User: The target is pyocin activator protein PrtN from Snodgrassella alvi.

Target sequence: MKKYDYKPAIPLNVVIEDWFPDLTFATAKKKAAKQQLPFPVFKIRPSNKAPYMVRILDLANTLKRTSDVAVEDWTSMHI

Starting antibody Fv, with heavy (HC) and light (LC) chains each numbered sequentially: VH: EVQLVQSGAEVKKPGESLKISCKGSGYTSKRDGIGWVRQMPGKGLEWMGIISPGSSRTRYSPSFQGQVTISADKSITTAYLQWSSLKASDTAMYYCARLGLVRILDYWGQGTLVTVSS VL: DIVMTQTPLSSPVTLGQPASISCRSSQSLELVPGFDLLSWLQQRPGQPPRLLIYKVSNRFSGVPDRFSGSGAGTDFTLKISRVEAEDVGVYYCMQNLQLPLTFGGGTKVEIK

Computed backbone of the complex, before any changes:
Amino acid sequence: MKKYDYKPAIPLNVVIEDWFPDLTFATAKKKAAKQQLPFPVFKIRPSNKAPYMVRILDLANTLKRTSDVAVEDWTSMHI
Amino acid sequence: EVQLVQSGAEVKKPGESLKISCKGSGYTSKRDGIGWVRQMPGKGLEWMGIISPGSSRTRYSPSFQGQVTISADKSITTAYLQWSSLKASDTAMYYCARLGLVRILDYWGQGTLVTVSS
Amino acid sequence: DIVMTQTPLSSPVTLGQPASISCRSSQSLELVPGFDLLSWLQQRPGQPPRLLIYKVSNRFSGVPDRFSGSGAGTDFTLKISRVEAEDVGVYYCMQNLQLPLTFGGGTKVEIK
């Protein structure tokens, strides 16, 4: 997707800024560490300092699924 | 039922300040963004910006950055659009709309007509 | 900014006949193949806009099934299978892919 320079994965902070602006990045990192985000995250290497990354395909699947179910109130999807 | 109710029509002179409001009721949650859209007389729609209530973050269209201020009260049930100094070219209908996930504008307010003339 | 171009500017239609409105974007609205972020709005005379169609082809709650959307990439279409008197108004496409959100210039549908 041209928006992300055709990268297959992007940093979590970019995903939050673009698609989940109701979350602060601090909250998003806490949820990522507990696997409580509605999409998978990963780190390129096993380090507490390594940024969380999100695959574009996983992001798109999440947005497609949640926008089908909760146009009225997506918070009912337990984010 | 989700409703967005806007403040009433305004007649102002150039140089005056103005703050108009948009109050959500029903299932407008802290997570739903509120966006503002301008429609100049006889013209199409222009997106002005949004506020995201969970983070209090605002984002403006480049055309409106620095021209208006978008804000919300602490309950995040009322959003505001304000000008510090109105111009005659600000004469327009102003709508608020709810932004859901993927930025869908699903519910719209009734509009606030702002008339700025000497 | 993504530029949205609508045609026609005006679409006078005989009552009960179909109408078709085209929308083109200056760049692809695909997040991934098969997932395009385009909406259609209706503005009846003297009323605020209302959502008709989201994600290209999904009808919003309460929208009659005579409204349908299709397309992908940069080319999208709204169709009204049988125009009714209540369908008079201006129709806008808009893209939801990126900020700033942008609208087409509008298409006026009226009964001739």

All structures and binding effects here are computed, and would need experiments to confirm them.

With arginine in place of HC Tyr27, phenylalanine in place of HC Arg31 and lysine in place of HC Arg103, does predicted binding go down?

Model: No, it goes up. HC Lys103 keeps the arginine's hydrogen bond to the target's Asp18 backbone and its contact with Trp19, but no longer puts a positive charge near target Lys3. HC position 27 loses a marginal contact, and HC Phe31 only grazes target Asp22, while HC Ser55 gains a backbone hydrogen bond there. Reduced repulsion may help, though no single swap can be credited. This design, with all three swaps, becomes the reference.

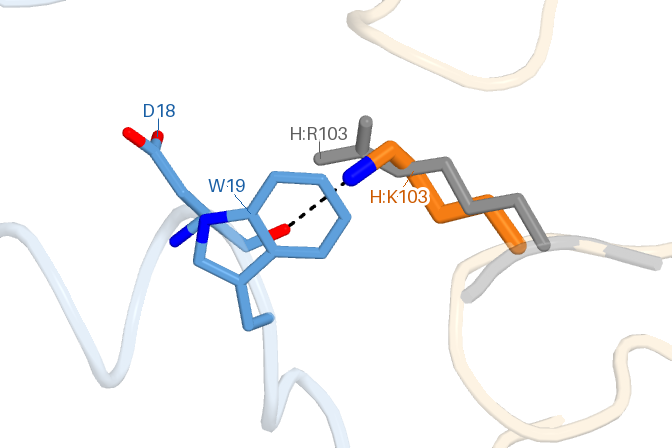
Lysine (new, orange) in place of HC Arg103 (old, gray), with target Asp18 and Trp19 in blue. Throughout, dashed lines are the polar contacts of just the one model drawn; the text follows the consensus of the predictions, so the two can differ.

User: Does tyrosine in place of LC Phe35 damage the interface?

Model: Yes, predicted binding suffers greatly. The phenylalanine lies against the target's helical Ala60, Leu63 and Lys64. Tyrosine adds a hydrogen bond to the Lys64 backbone but loses Ala60, suggesting that a hydroxyl fits this largely nonpolar patch poorly.

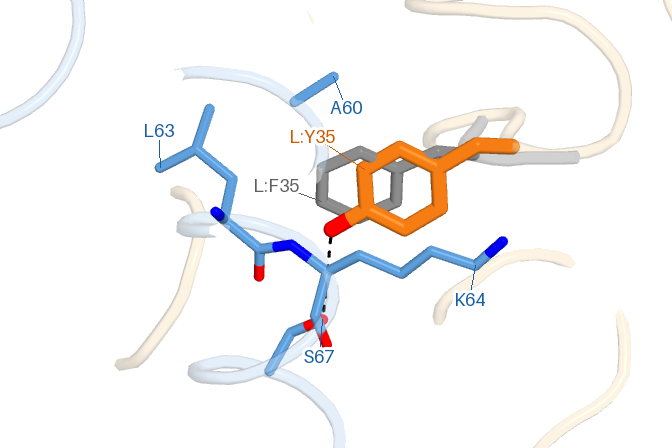
Tyrosine in place of LC Phe35, with target Ala60, Leu63, Lys64 and Ser67.

User: Is a design with phenylalanine in place of both HC Ser52 and HC Leu101, and aspartate in place of LC Lys55, better than the reference, worse or the same?

Model: Worse, as modelled. LC Asp55 gives up the lysine's salt bridge to target Asp68 and hydrogen bond to Ser67. HC Phe101 keeps target Thr66 but loses Ser67 and Ala70, while HC Phe52 meets the same residues as serine. The lost charge pairing is a plausible cause, but is not isolated.

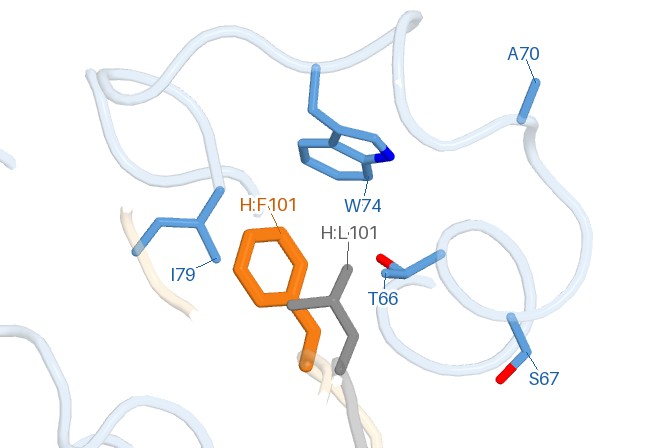
Phenylalanine in place of HC Leu101, with target Thr66, Ser67 and Ala70.

User: With asparagine in place of HC Asp32, proline in place of LC Phe35 and tyrosine in place of LC Ser61, does binding go down?

Model: Yes, it is predicted to fall. LC Pro35 retains target Lys64 but not Ala60 or Leu63. HC Asn32 adds a hydrogen bond to the target's Trp19 backbone, yet HC Val102 and LC Leu31 lose that tryptophan. LC position 61 stays out of contact. The lost nonpolar packing may outweigh the gains.

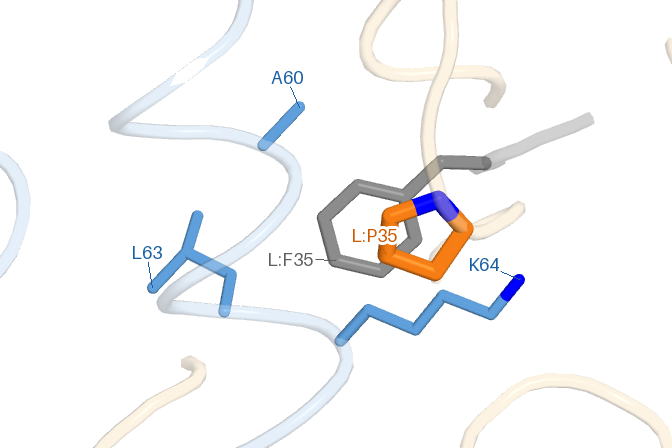
Proline in place of LC Phe35, with target Ala60, Leu63 and Lys64.

User: Is the interface damaged by tyrosine in place of HC Arg27, with tryptophan in place of both HC Arg98 and LC Leu31?

Model: Yes, binding is expected to suffer badly. In the reference, neither arginine holds the target, whereas LC Leu31 sits against target Tyr4, Trp19 and Ala60. Tryptophan might be too bulky there, but this design has no reliable modelled placement, so its contacts cannot explain the result.

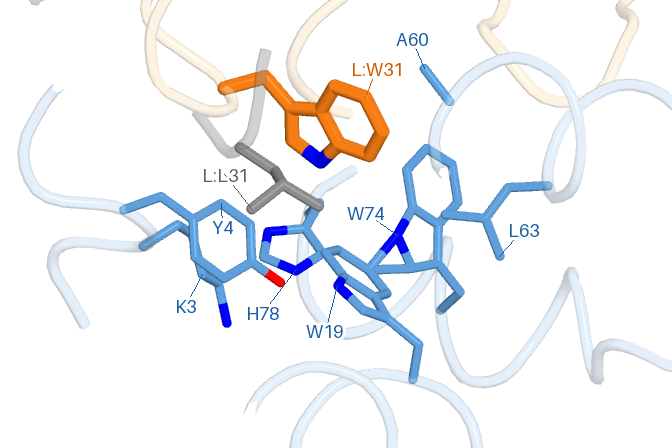
Tryptophan in place of LC Leu31, with target Tyr4, Trp19 and Ala60.

User: How does a design with tyrosine in place of HC Arg27, leucine in place of HC Pro53 and arginine in place of HC Lys103 compare with the reference?

Model: It is predicted to be worse. HC Arg103 again brings its charge near target Lys3, and HC Ser55 loses its backbone bond to target Asp22. HC Leu53 only brushes Asp22, as proline does, and HC Tyr27 makes no lasting contact. Repulsion fits the result, but replacing the proline could also matter.

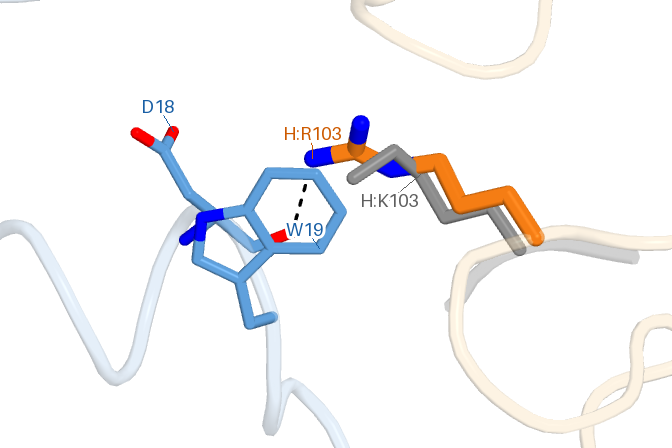
Arginine in place of HC Lys103, with target Asp18 and Trp19.

User: With tryptophan in place of HC Val102, does binding drop?

Model: Yes, predicted binding drops sharply. Valine nestles among target Trp19, Leu63 and Ser67. Tryptophan gains a hydrogen bond to the Leu63 backbone but loses Trp19, and LC Lys55 stops resting against target Ser67. The space probably suits a compact side chain.

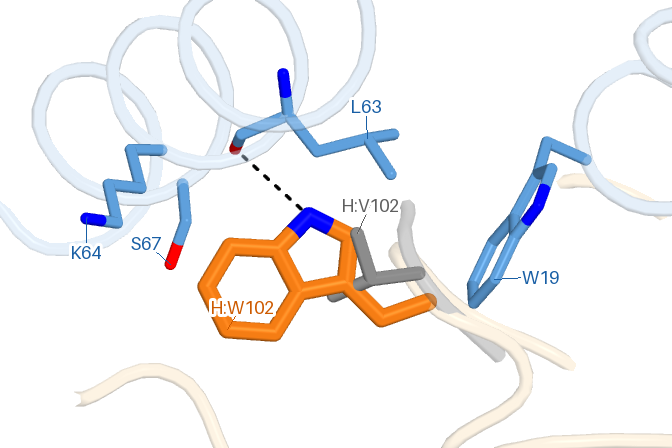
Tryptophan in place of HC Val102, with target Trp19, Leu63, Lys64 and Ser67.

User: Does valine in place of LC Ser61 harm the interface?

Model: No, computed binding holds about level. Serine has no stable contact and valine merely skims target Thr75, so the position looks peripheral. The reference keeps serine.

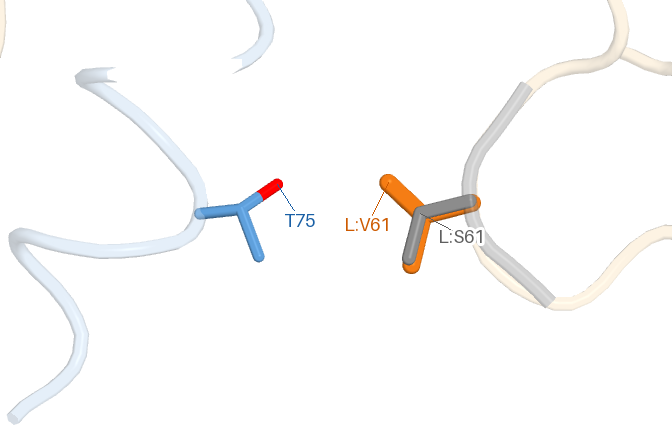
Valine in place of LC Ser61, with target Thr75.

User: Is isoleucine in place of HC Ser52, with methionine in place of HC Arg98 and histidine in place of LC Ser61, better, worse or the same?

Model: Far worse, by prediction. HC Ile52 still meets target Pro21 and Asp22, but HC Gly54 loses its backbone hydrogen bond to Asp22, and HC Lys103 loses target Trp19. The other swapped positions have no steady contact before or after. A branched side chain may disturb the loop around HC position 52, though indirect effects of the other swaps remain possible.

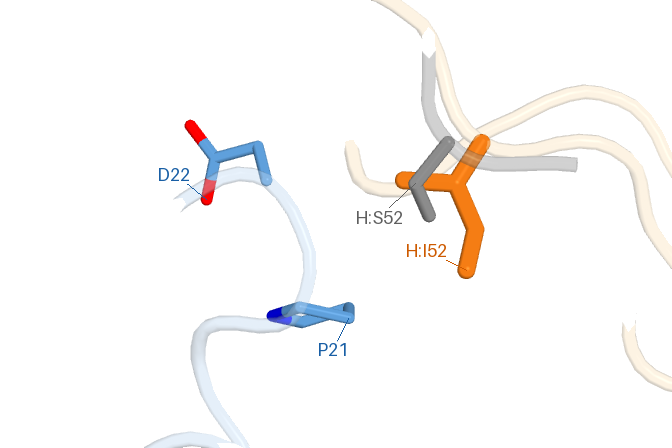
Isoleucine in place of HC Ser52, with target Pro21 and Asp22.

User: With valine in place of HC Arg27, tyrosine in place of HC Leu101 and tryptophan in place of HC Val102, does binding go down?

Model: Yes, modelled binding falls a long way. HC Tyr101 keeps target Thr66 but trades Ser67 and Ala70 for Val69, and HC Val27 stays clear of the target. HC Trp102 again misses target Trp19. Since that swap is very costly alone, it may explain much of this loss.

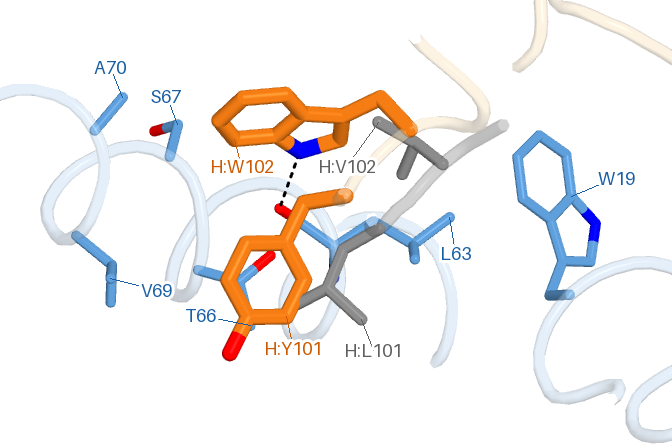
Tryptophan in place of HC Val102 and tyrosine in place of HC Leu101, with target Trp19, Leu63, Thr66, Ser67, Val69 and Ala70.

User: Does tyrosine in place of HC Ser52 damage the interface?

Model: Yes, predicted binding suffers. Tyrosine keeps serine's contacts with target Pro21 and Asp22, but HC Asp32 loses Pro21, and HC Val102 and Lys103 both lose target Trp19. Extra bulk may push neighbouring loops out of place, which would also fit the designs with phenylalanine or isoleucine here.

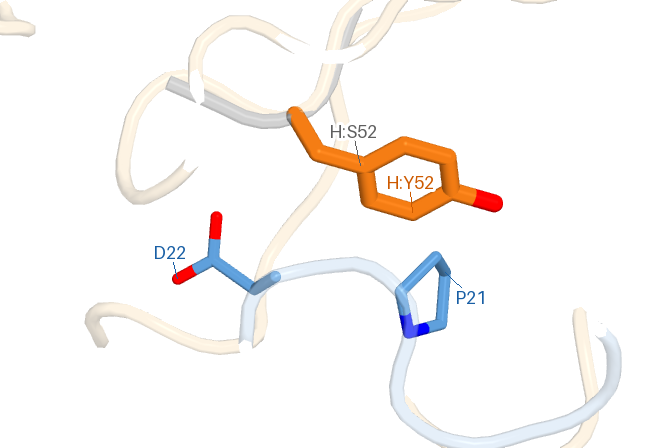
Tyrosine in place of HC Ser52, with target Pro21 and Asp22.

User: Is alanine in place of HC Leu99 better than the reference, worse or the same?

Model: Worse, as computed. Leucine's faint contact with target Pro21 disappears, and HC Lys103 comes away from target Trp19. The leucine may support its own loop, CDR-H3, more than it grips the target.

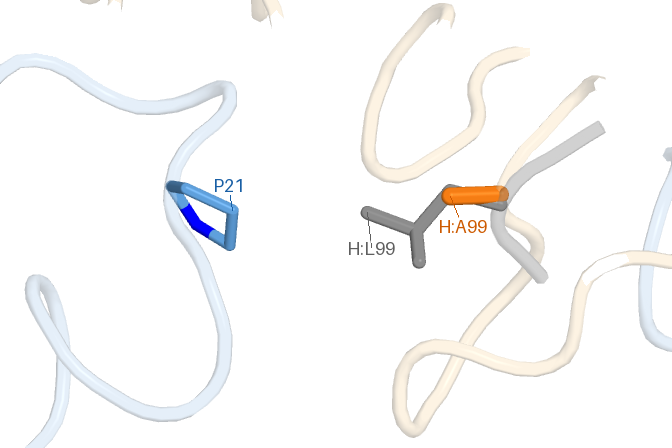
Alanine in place of HC Leu99, with target Pro21.

User: With histidine in place of HC Pro53, does binding decline?

Model: Yes, it is expected to decline. Histidine loses proline's light touch on target Asp22. HC Ser52 gains a hydrogen bond to the target's Pro21 backbone, but HC Asp32 now lies near the similarly negative Asp22. Proline's rigidity may help shape this loop, consistent with the design carrying leucine here.

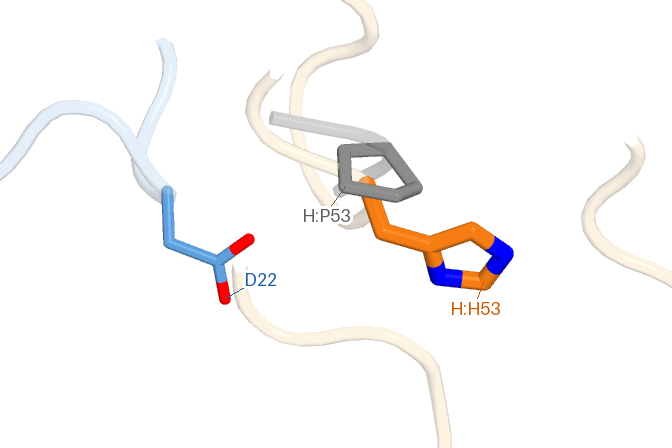
Histidine in place of HC Pro53, with target Asp22.

User: Do glycine in place of HC Ser55, leucine in place of LC Tyr54 and isoleucine in place of LC Phe60 harm the interface?

Model: Yes, predicted binding suffers severely, and the binder shifts position. Glycine loses serine's hydrogen bonds to the backbone of target Pro21 and Asp22, and neighbouring HC Gly54 loses its bond too. LC Leu54 keeps target Val71, while LC position 60 moves from target Val71 to Trp74. Loosening the hydrogen-bonded loop could be the cause, but the swaps cannot be separated.

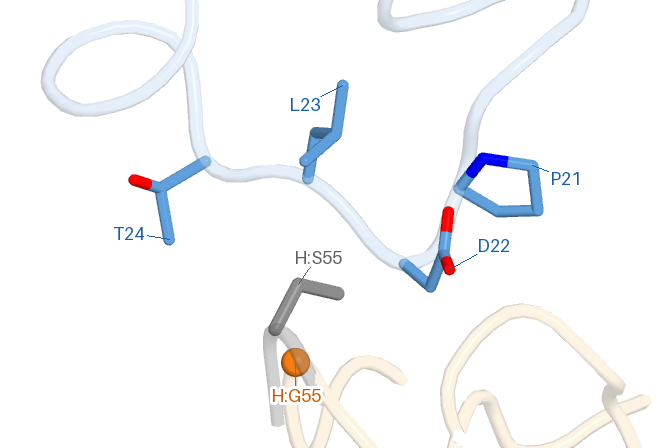
Glycine in place of HC Ser55, with target Pro21, Asp22, Leu23 and Thr24.

User: Is methionine in place of LC Leu31 better, worse or the same?

Model: Better, by prediction. Methionine keeps target Trp19 and Ala60, gives up Tyr4, and reaches Met1, Leu59 and Leu63. Its flexible, unbranched chain probably extends further into this hydrophobic patch. Nearby, LC Leu97 moves from target Lys3 and Trp19 to Met1, and LC Gln98 picks up Lys3. This design becomes the reference.

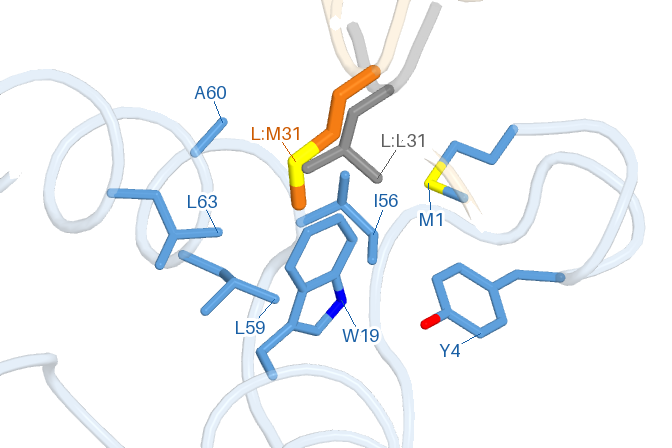
Methionine in place of LC Leu31, with target Met1, Tyr4, Trp19, Leu59, Ala60 and Leu63.

User: Which design is best overall, and what does this target want?

Model: The best carries HC Arg27, HC Phe31, HC Lys103 and LC Met31. It is predicted to bind far better than the start, with moderate confidence in its modelled interface.

Final sequences: VH: EVQLVQSGAEVKKPGESLKISCKGSGRTSKFDGIGWVRQMPGKGLEWMGIISPGSSRTRYSPSFQGQVTISADKSITTAYLQWSSLKASDTAMYYCARLGLVKILDYWGQGTLVTVSS VL: DIVMTQTPLSSPVTLGQPASISCRSSQSLEMVPGFDLLSWLQQRPGQPPRLLIYKVSNRFSGVPDRFSGSGAGTDFTLKISRVEAEDVGVYYCMQNLQLPLTFGGGTKVEIK

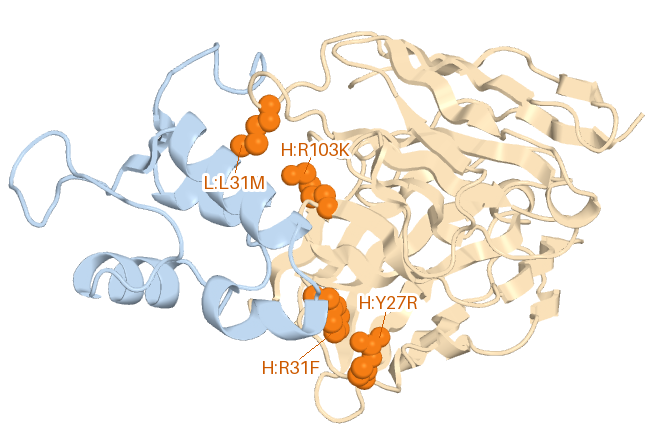
The final complex, with the target pale blue, the binder pale orange and side chains that differ from the start as orange spheres.

The predictions favor well-fitted nonpolar side chains against target Trp19 and the helix around Leu63: flexible methionine at LC 31, phenylalanine at LC 35 and compact valine at HC 102. At the target's Pro21 and Asp22 loop, they favor small HC Ser52, rigid HC Pro53 and hydrogen-bonding HC Ser55, with HC Leu99 retained nearby. On weaker evidence from combined swaps, they favor lysine at LC 55 to pair with target Asp68, and lysine over arginine at HC 103.

They argue against bulk at HC 52 or 102, a hydroxyl on LC Phe35, and trading nonpolar packing for an extra hydrogen bond.